The target is a peptidyl-prolyl cis-trans isomerase from Actinomycetes.

Target sequence: MENMNVSGEFGRKPTLEFTDSTPSDELLVEVLHEGDGQVVEPGDTIHCHYLGQVWDGNVFDNSYDRGAPLSFQIGVGMVIPGWDEGLVGKRVGDRVLLSIPAELGYGERGVPQAGIPGGATLVFVTDILGVN

Starting nanobody, numbered sequentially along the chain: EVQLVESGGGVVQPGGSLRLSCAASGFTSGGYITYWYRQAAGIERELIATIFSGGNTEYVDSVKGRFTISRDNSENTMYLQMNSLRAEDTGLYYCARRLSLLLRYYYWGQGTLVTVSS

Structure prediction before any mutation:
């Protein structure tokens, strides 16, 4: 992704560096590492490590430091829309970079107490570890 | 099996204090967001307190300065300390938990009844 860099290998906590404070206003999806596993379909339960960061801002969540992946049903509205749209069709073993505009994330309201201002574009690095 | 079980409810006079507990079991990771809600008869369930994964808290105006949400180091027990109780605080109190801000669904307890009456 042109205005930022991601360091780190699949399965390990990444580091994000931004070269521009202005994100895209659209959902951007990039596969940083291609897996060879099962394709993720809507309704699947998937298991992910992830790091979430405000564009050019704070890391607000990550599963790597917790030592446990997040498991959930994809494509059915159980997660923020940017994840449903960005992860369906990816493969187990993919590392996916997501740039999520506010309307597909936490909106104009944000979650300020968790460090997510209103209108924030979110960046996620998501490792798809498995599907059931 | 994931469970949340509230306790500590009871009858108390106006101006009194109660401490509610929420016992969590079956959760395997940290980083949860924990909430207390309450529901008075004939009214929709109201969010009153939040503790985020980083420890930051948020309260509805009607309980600020009187109620405190907290958790133990293991995150297996969460608390709501209620001071200066008023009749309008009467209701069924629920704890709820999300595994992550990404997830749109909550785990709920069954509730514990708080009655504030003279």
């Amino acid at each position: 992704m042109e205005n930022m860099n991601v360091s780190g290998e699949f399965g390990r906590k990444p580091t994000l560096e931004f070269t521009d404070s202005t994100p895209s206003d659209e959902l951007l999806v990039e596969v940083l590492h291609e897996g060879d596993g099962q394709v993720v379909e809507p309704g699947d339960t998937i298991h992910c490590h992830y790091l979430g960061q405000v564009w050019d801002g704070n890391v607000f969540d990550n599963s790597y430091d917790r030592g446990a992946p997040l498991s959930f049903q994809i494509g059915v509205g159980m997660v923020i829309p940017g994840w449903d749209e960005g992860l369906v069709g990816k493969r187990v073993g993919d590392r996916v970079l997501l740039s999520i505009p506010a309307e597909l994330g936490y909106g104009e309201r944000g979650v300020p107490q968790a460090g997510i201002p209103g209108g924030a574009t979110l960046v996620f690095v998501t490792d798809i570890l498995g599907v059931n | 099996e994931v469970q949340l079980v509230e306790s500590g409810g009871g009858v108390v006079q106006p101006g009194g204090s109660l401490r509610l507990s929420c016992a969590a079991s079956g959760f395997t990771s940290g980083g949860y967001i924990t909430y207390w809600y309450r529901q008075a008869a004939g009214i929709e369930r109201e969010l009153i307190a939040t503790i985020f994964s980083g420890g930051n808290t948020e309260y509805v105006d009607s309980v600020k300065g009187r109620f405190t949400i907290s958790r133990d180091n293991s995150e297996n027990t969460m608390y709501l300390q209620m001071n200066s109780l008023r009749a309008e605080d009467t209701g069924l109190y629920y704890c709820a938990r999300r595994l992550s801000l990404l997830l749109r669904y909550y785990y709920w307890g069954q509730g514990t009844l708080v009655t504030v009456s003279s």

All structures and changes in binding described here are computational predictions, not experimental observations.

The first trial introduces F52Y and R104Y, after which the binder is predicted to bind more tightly. In CDR2, Tyr52 rests against the target's Val111, Gln113 and Ala114, just as Phe52 does. In CDR3, Tyr104 retains the arginine's main-chain hydrogen bond with target Met78 and its packing against Met78 and Val79, and also reaches Ile80. An aromatic ring plausibly suits this nonpolar stretch better than a charged side chain, although neither mutation can be credited alone. Elsewhere, binder Leu103 gains contact with target Met78, while binder Gly30 loses a hydrogen bond to target Arg66. Both mutations are carried forward.

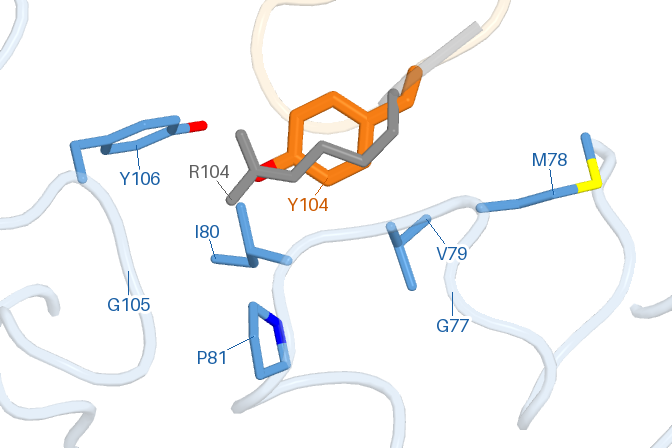
R104Y beside target residues Gly77 to Pro81, Gly105 and Tyr106, with the old side chain in gray, the new one in orange and the target's residues in blue. Each close-up shows one of several predicted models, with close polar atoms joined by dashes; some don't hold up in repeat predictions, and the text doesn't count them.

In the second trial, the variant with L99I and Y106I is predicted to perform better against the target than the running best. Leu99 lies against target Leu70, whereas Ile99, which branches closer to the backbone, meets target Arg66. The binder's residue 106 has no stable contact as either tyrosine or isoleucine, and nearby Tyr104 gains contact with target Gly77. CDR3 may settle more comfortably, but the contacts offer no firm explanation. Both mutations are kept.

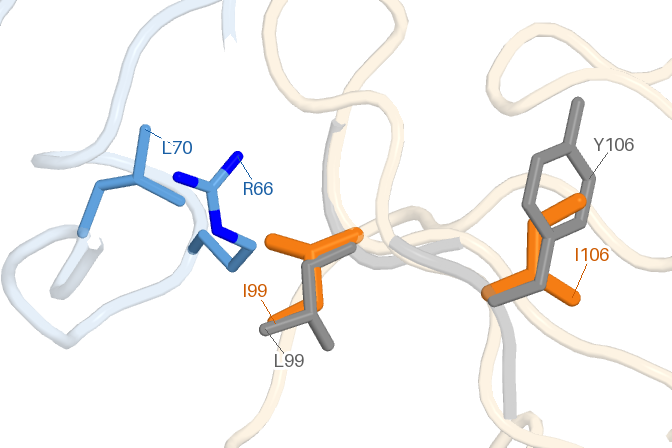
The binder mutations L99I and Y106I, with target Arg66 and Leu70.

The third trial places T28P and G54N in the binding region, where together they have a roughly neutral influence on modelled binding. Binder Thr28 hydrogen-bonds to the backbone of target Arg66 and touches Ala68; proline, which has no hydrogen-bond donor, preserves only the Ala68 contact. Binder Asn54 forms a hydrogen bond to the backbone of target Gln113, where glycine makes no lasting contact, and Ile99 picks up target Leu70. The gains and the loss may cancel. The running best is unchanged.

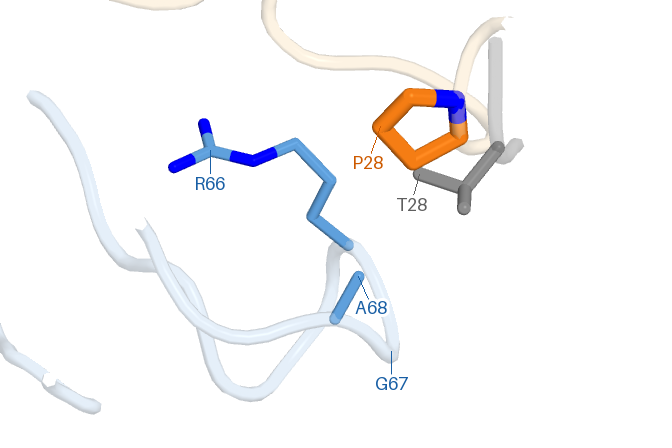
T28P beside target Arg66, Gly67 and Ala68.

The fourth trial pairs G54N with G31S, and this variant is a stronger predicted binder than the running best. Asn54 again bonds to the backbone of target Gln113, this time with binder Thr28 intact, while Ser31 only grazes target Arg66, as the glycine does. The added hydrogen bond is the most visible explanation, though a contribution from serine to the shape of CDR1 cannot be excluded. Both mutations join the running best.

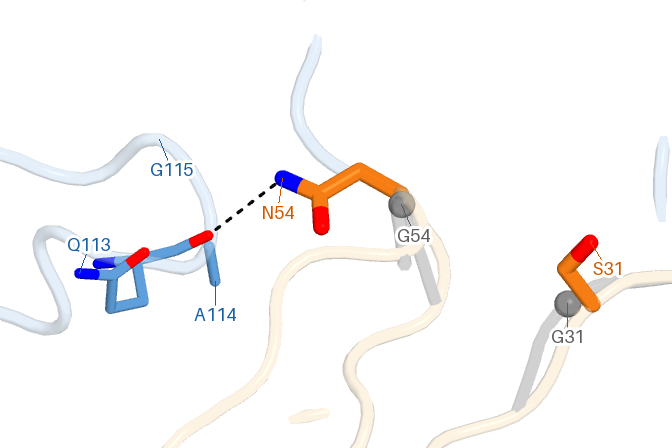
G54N and G31S, with target Gln113, Ala114 and Gly115.

After L101F and L102V, in the fifth trial, the binder is expected to bind far more loosely. Binder Leu102 sits in a hydrophobic pocket formed by the target's Tyr50, Leu70, Val79, Ile80, Trp83 and Phe124. The shorter valine keeps the main-chain hydrogen bonds to target Ile80 and Tyr106, but no longer packs against Tyr50, Leu70 or Ile80. Binder Phe101 also keeps its backbone hydrogen bond, yet trades the leucine's packing against target Tyr106 and Val111 for Ala114. The loss therefore seems to arise from side-chain fit at one or both positions, and the pair is discarded.

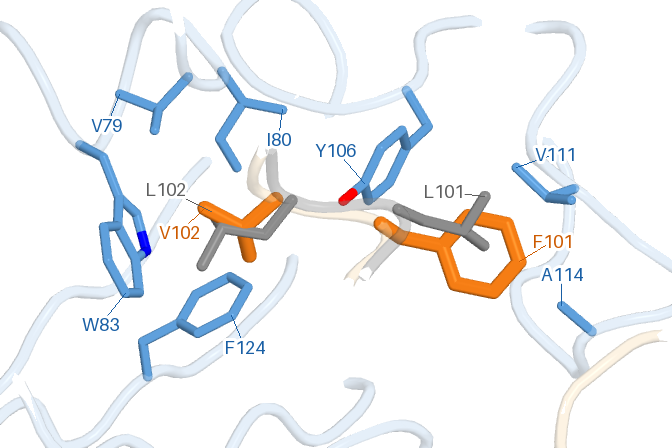
L102V and L101F among target Val79, Ile80, Trp83, Tyr106, Val111, Ala114 and Phe124.

Against the target, the sixth trial's variant, S29T with L103G, is computed to perform far worse than the running best. No reliable bound structure emerges, so only the old contacts can be read. Binder Ser29 merely brushes target Asp65 and Arg66, whereas Leu103 covers a nonpolar patch of target Leu70, Phe72, Met78 and Val79. Glycine removes that cover and makes the loop more flexible, so L103G is the likelier cause. Neither mutation is retained.

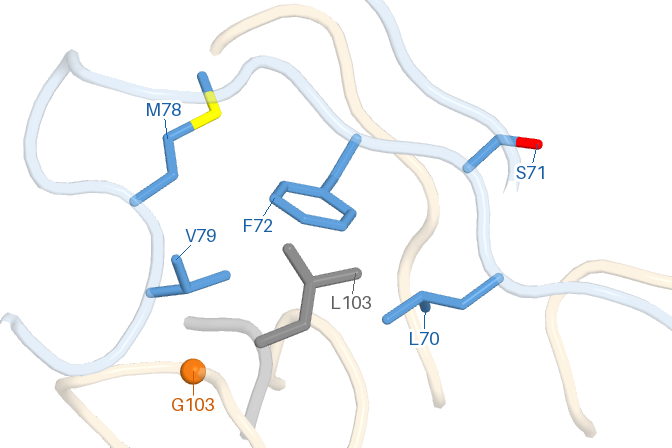
L103G with target Leu70, Ser71, Phe72, Met78 and Val79.

In the seventh trial, Y32K and Y104N together disfavor predicted binding. Binder Tyr32 leans on target Arg66, but Lys32 hardly meets it, perhaps because both carry positive charge. Asn104 keeps the main-chain bond and packing with target Met78 and adds a hydrogen bond to the backbone of Gly77, while giving up the ring's packing against Gly77, Val79 and Ile80. Binder Thr28 also loses its bond to Arg66, and Leu103 its contact with Val79. The new polar contact apparently cannot repay these losses, and the running best stands.

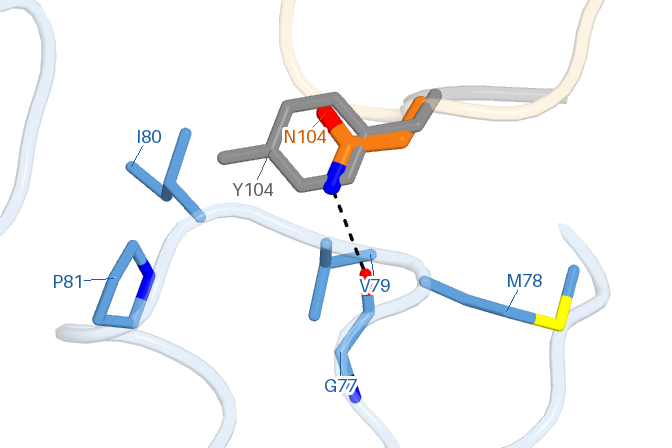
Y104N alongside the target segment from Gly77 to Pro81.

As a variant of the running best, N54E with L103D, the eighth trial, is a much weaker predicted binder. The complex cannot be modelled with confidence. Aspartate would bring a charge to the nonpolar patch around target Leu70 and Phe72, where shedding its water should be costly, and glutamate lacks the amide donor with which Asn54 can bond to the backbone of target Gln113. Either change could do harm, and both are dropped.

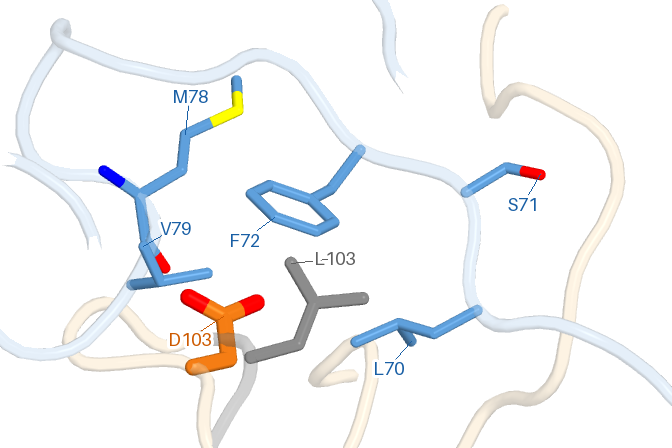
L103D and the target residues Leu70, Ser71, Phe72, Met78 and Val79.

The ninth trial introduces I99G and S100G, after which the binder is predicted to hold the target far more loosely. Its placement on the target is again uncertain. In the running best, Ile99 contacts target Arg66 and Leu70, and Ser100 hydrogen-bonds to target Tyr50 and Asp61. Adjacent glycines remove both side chains and probably make CDR3 harder to hold in its binding conformation. The mutations are not adopted.

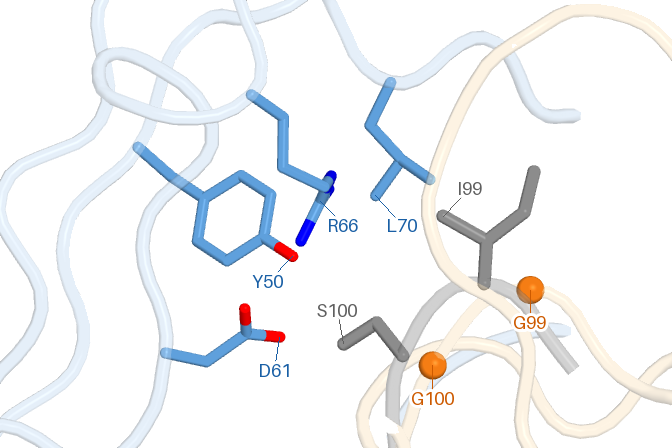
S100G and I99G, with target Tyr50, Asp61, Arg66 and Leu70.

The tenth trial's variant, T28W with E58Q, is expected to perform worse against the target than the running best. Trp28 still touches target Ala68 but, like proline earlier, lacks the threonine's hydrogen bond to the Arg66 backbone. Gln58 lies against target Gln113 as Glu58 does. The missing bond is the evident difference, although removing the charge at binder position 58 may also matter. Thr28 and Glu58 remain.

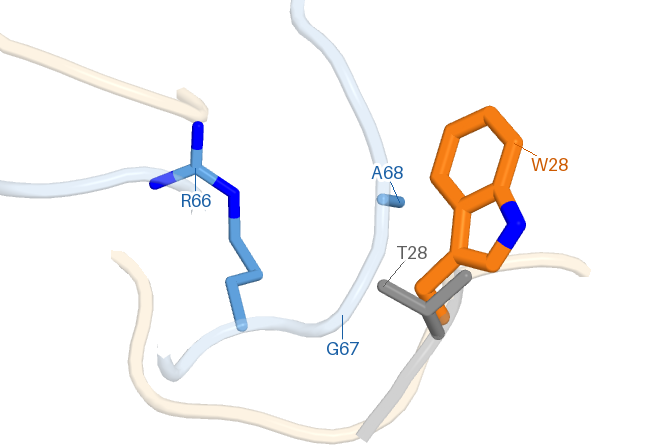
T28W next to target Arg66, Gly67 and Ala68.

Within the binding region, the eleventh trial's S31G and E58D are predicted to disfavor binding. Returning binder position 31 to glycine removes a marginal contact with target Arg66, and Asp58, a methylene shorter than glutamate, scarcely reaches target Gln113. Reach at position 58 may be important, or Ser31 may contribute more than its faint contact suggests. Neither mutation is carried forward.

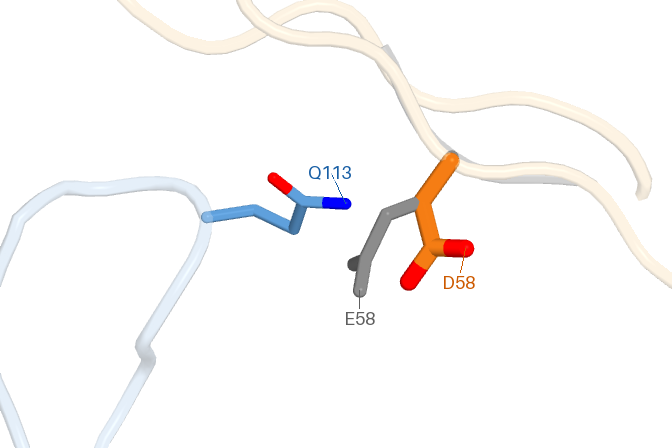
E58D beside target Gln113.

The twelfth trial combines Y52V and N56L, giving a far weaker modelled binder than the running best. Valine loses the tyrosine's hold on target Val111, Gln113 and Ala114. Leu56 cannot reproduce the hydrogen bond from Asn56 to the Gln113 backbone and only skims that residue, and the unchanged binder Asn54 loses its bond there too. CDR1 also rearranges, with Thr28 losing its bond to target Arg66 and Tyr32 moving from Arg66 to target Phe60 and Asp61. The ring and amides of CDR2 thus appear to grip the Gln113 loop as a unit. The variant is set aside.

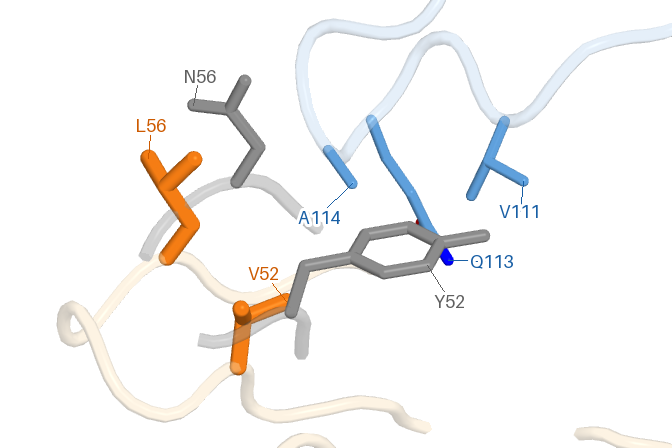
Y52V and N56L, with target Val111, Gln113 and Ala114.

After L103M and Y104M, in the thirteenth trial, predicted binding is much looser. The local changes are modest: Met103 keeps target Leu70, Phe72 and Met78 but loses Val79, and Met104 keeps the tyrosine's contacts except Gly77. Farther away, binder Thr28, Tyr32 and Ile99 all lose their interactions with target Arg66. Flexible methionines may seat the binder less precisely than a branched leucine and a rigid ring, which would mean that hydrophobicity alone is insufficient here. The running best is retained.

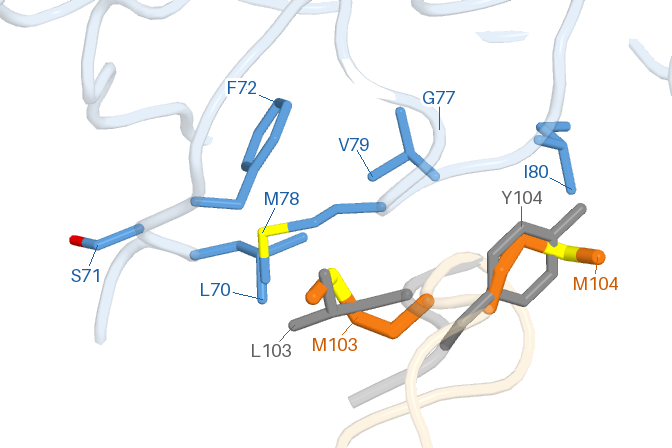
Y104M and L103M, with target Leu70 to Phe72 and Gly77 to Ile80.

In the fourteenth trial, the variant with L102M and Y104V is predicted to fare far worse against the target than the running best. Met102 still meets target Tyr50, Trp83 and Phe124 but stops packing against Leu70, Val79 and Ile80, and Val104 packs only against target Met78. The main-chain hydrogen bonds at both positions survive. Binder Ser31 gains hydrogen bonds to target Asp61 and Arg66, while Thr28, Tyr32 and Ile99 again let go of Arg66. As in the seventh trial, new polar contacts do not seem to offset lost packing, and the pair is rejected.

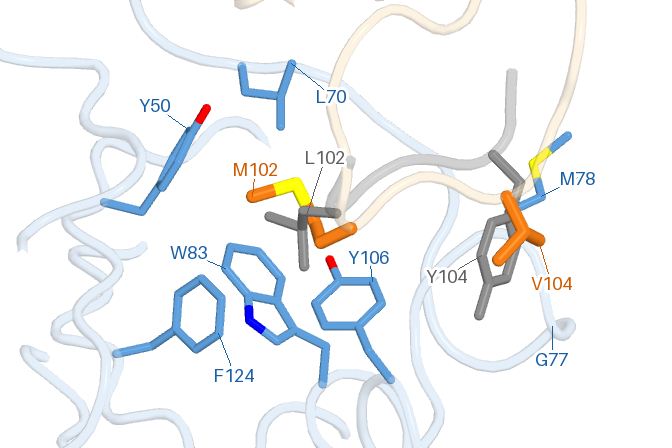
L102M and Y104V among target Tyr50, Leu70, Gly77, Met78, Trp83, Tyr106 and Phe124.

The fifteenth trial places L102A and Y104L in CDR3, where they disfavor computed binding. Ala102 keeps its main-chain bonds but packs only against target Trp83 and Phe124, and Leu104 holds target Met78 and Val79 without Gly77 or Ile80. Binder Thr28 and Ile99 lose their interactions with target Arg66, and Leu101 its contact with target Val111. The penalty is smaller than in the trials with valine or methionine at position 102, although alanine is the smallest of these. Pocket filling alone cannot explain that order, and the accompanying mutations may account for it. Neither mutation is kept.

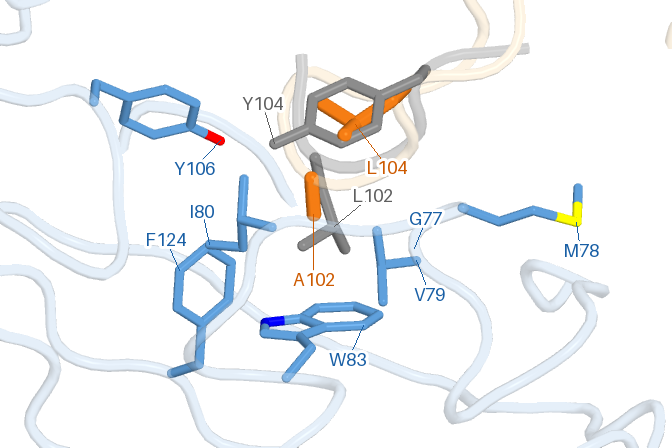
L102A and Y104L, with target Gly77 to Ile80, Trp83, Tyr106 and Phe124.

The best design overall is that of the fourth trial, carrying G31S, F52Y, G54N, L99I, R104Y and Y106I. It is predicted to bind far better than the starting nanobody, and its interface is modelled with confidence.

Final sequence: EVQLVESGGGVVQPGGSLRLSCAASGFTSGSYITYWYRQAAGIERELIATIYSNGNTEYVDSVKGRFTISRDNSENTMYLQMNSLRAEDTGLYYCARRISLLLYYIYWGQGTLVTVSS

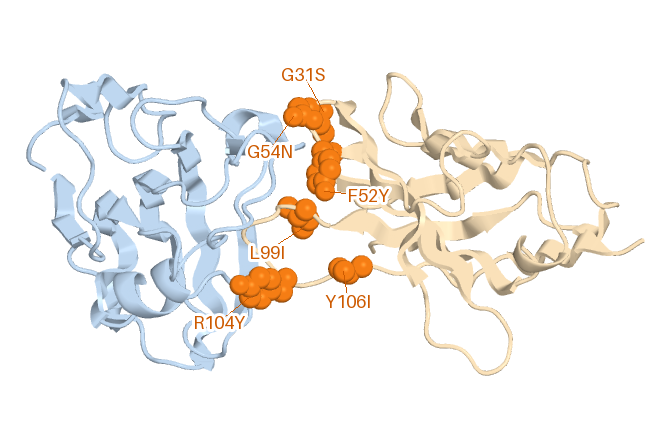
The whole final complex, with the target in pale blue, the binder in pale orange and the side chains that differ from the start as orange spheres.

Because the mutations come in pairs, the preferences at individual positions remain inferences. The predictions favor an interface centered on the binder's CDR3, whose backbone hydrogen-bonds to target Met78, Ile80 and Tyr106. They favor leucine at 102 for the pocket lined by target Tyr50, Trp83 and Phe124, leucine at 103 for the patch around target Phe72, and tyrosine at 104 along target Gly77 to Ile80. Beside these belong aliphatic side chains at 99 and 101, and a small polar serine at 100 to engage target Tyr50 and Asp61.

On the flanks, the predictions favor an aromatic ring at binder position 52, asparagines at 54 and 56 and the reach of glutamate at 58, all facing the target's Gln113 loop, together with binder Thr28 and Tyr32 against target Arg66. They disfavor glycines in the contacting stretch of CDR3, charge at 103, smaller or more flexible replacements at 102 to 104, and changes that give up close nonpolar packing, even when a hydrogen bond is gained in return.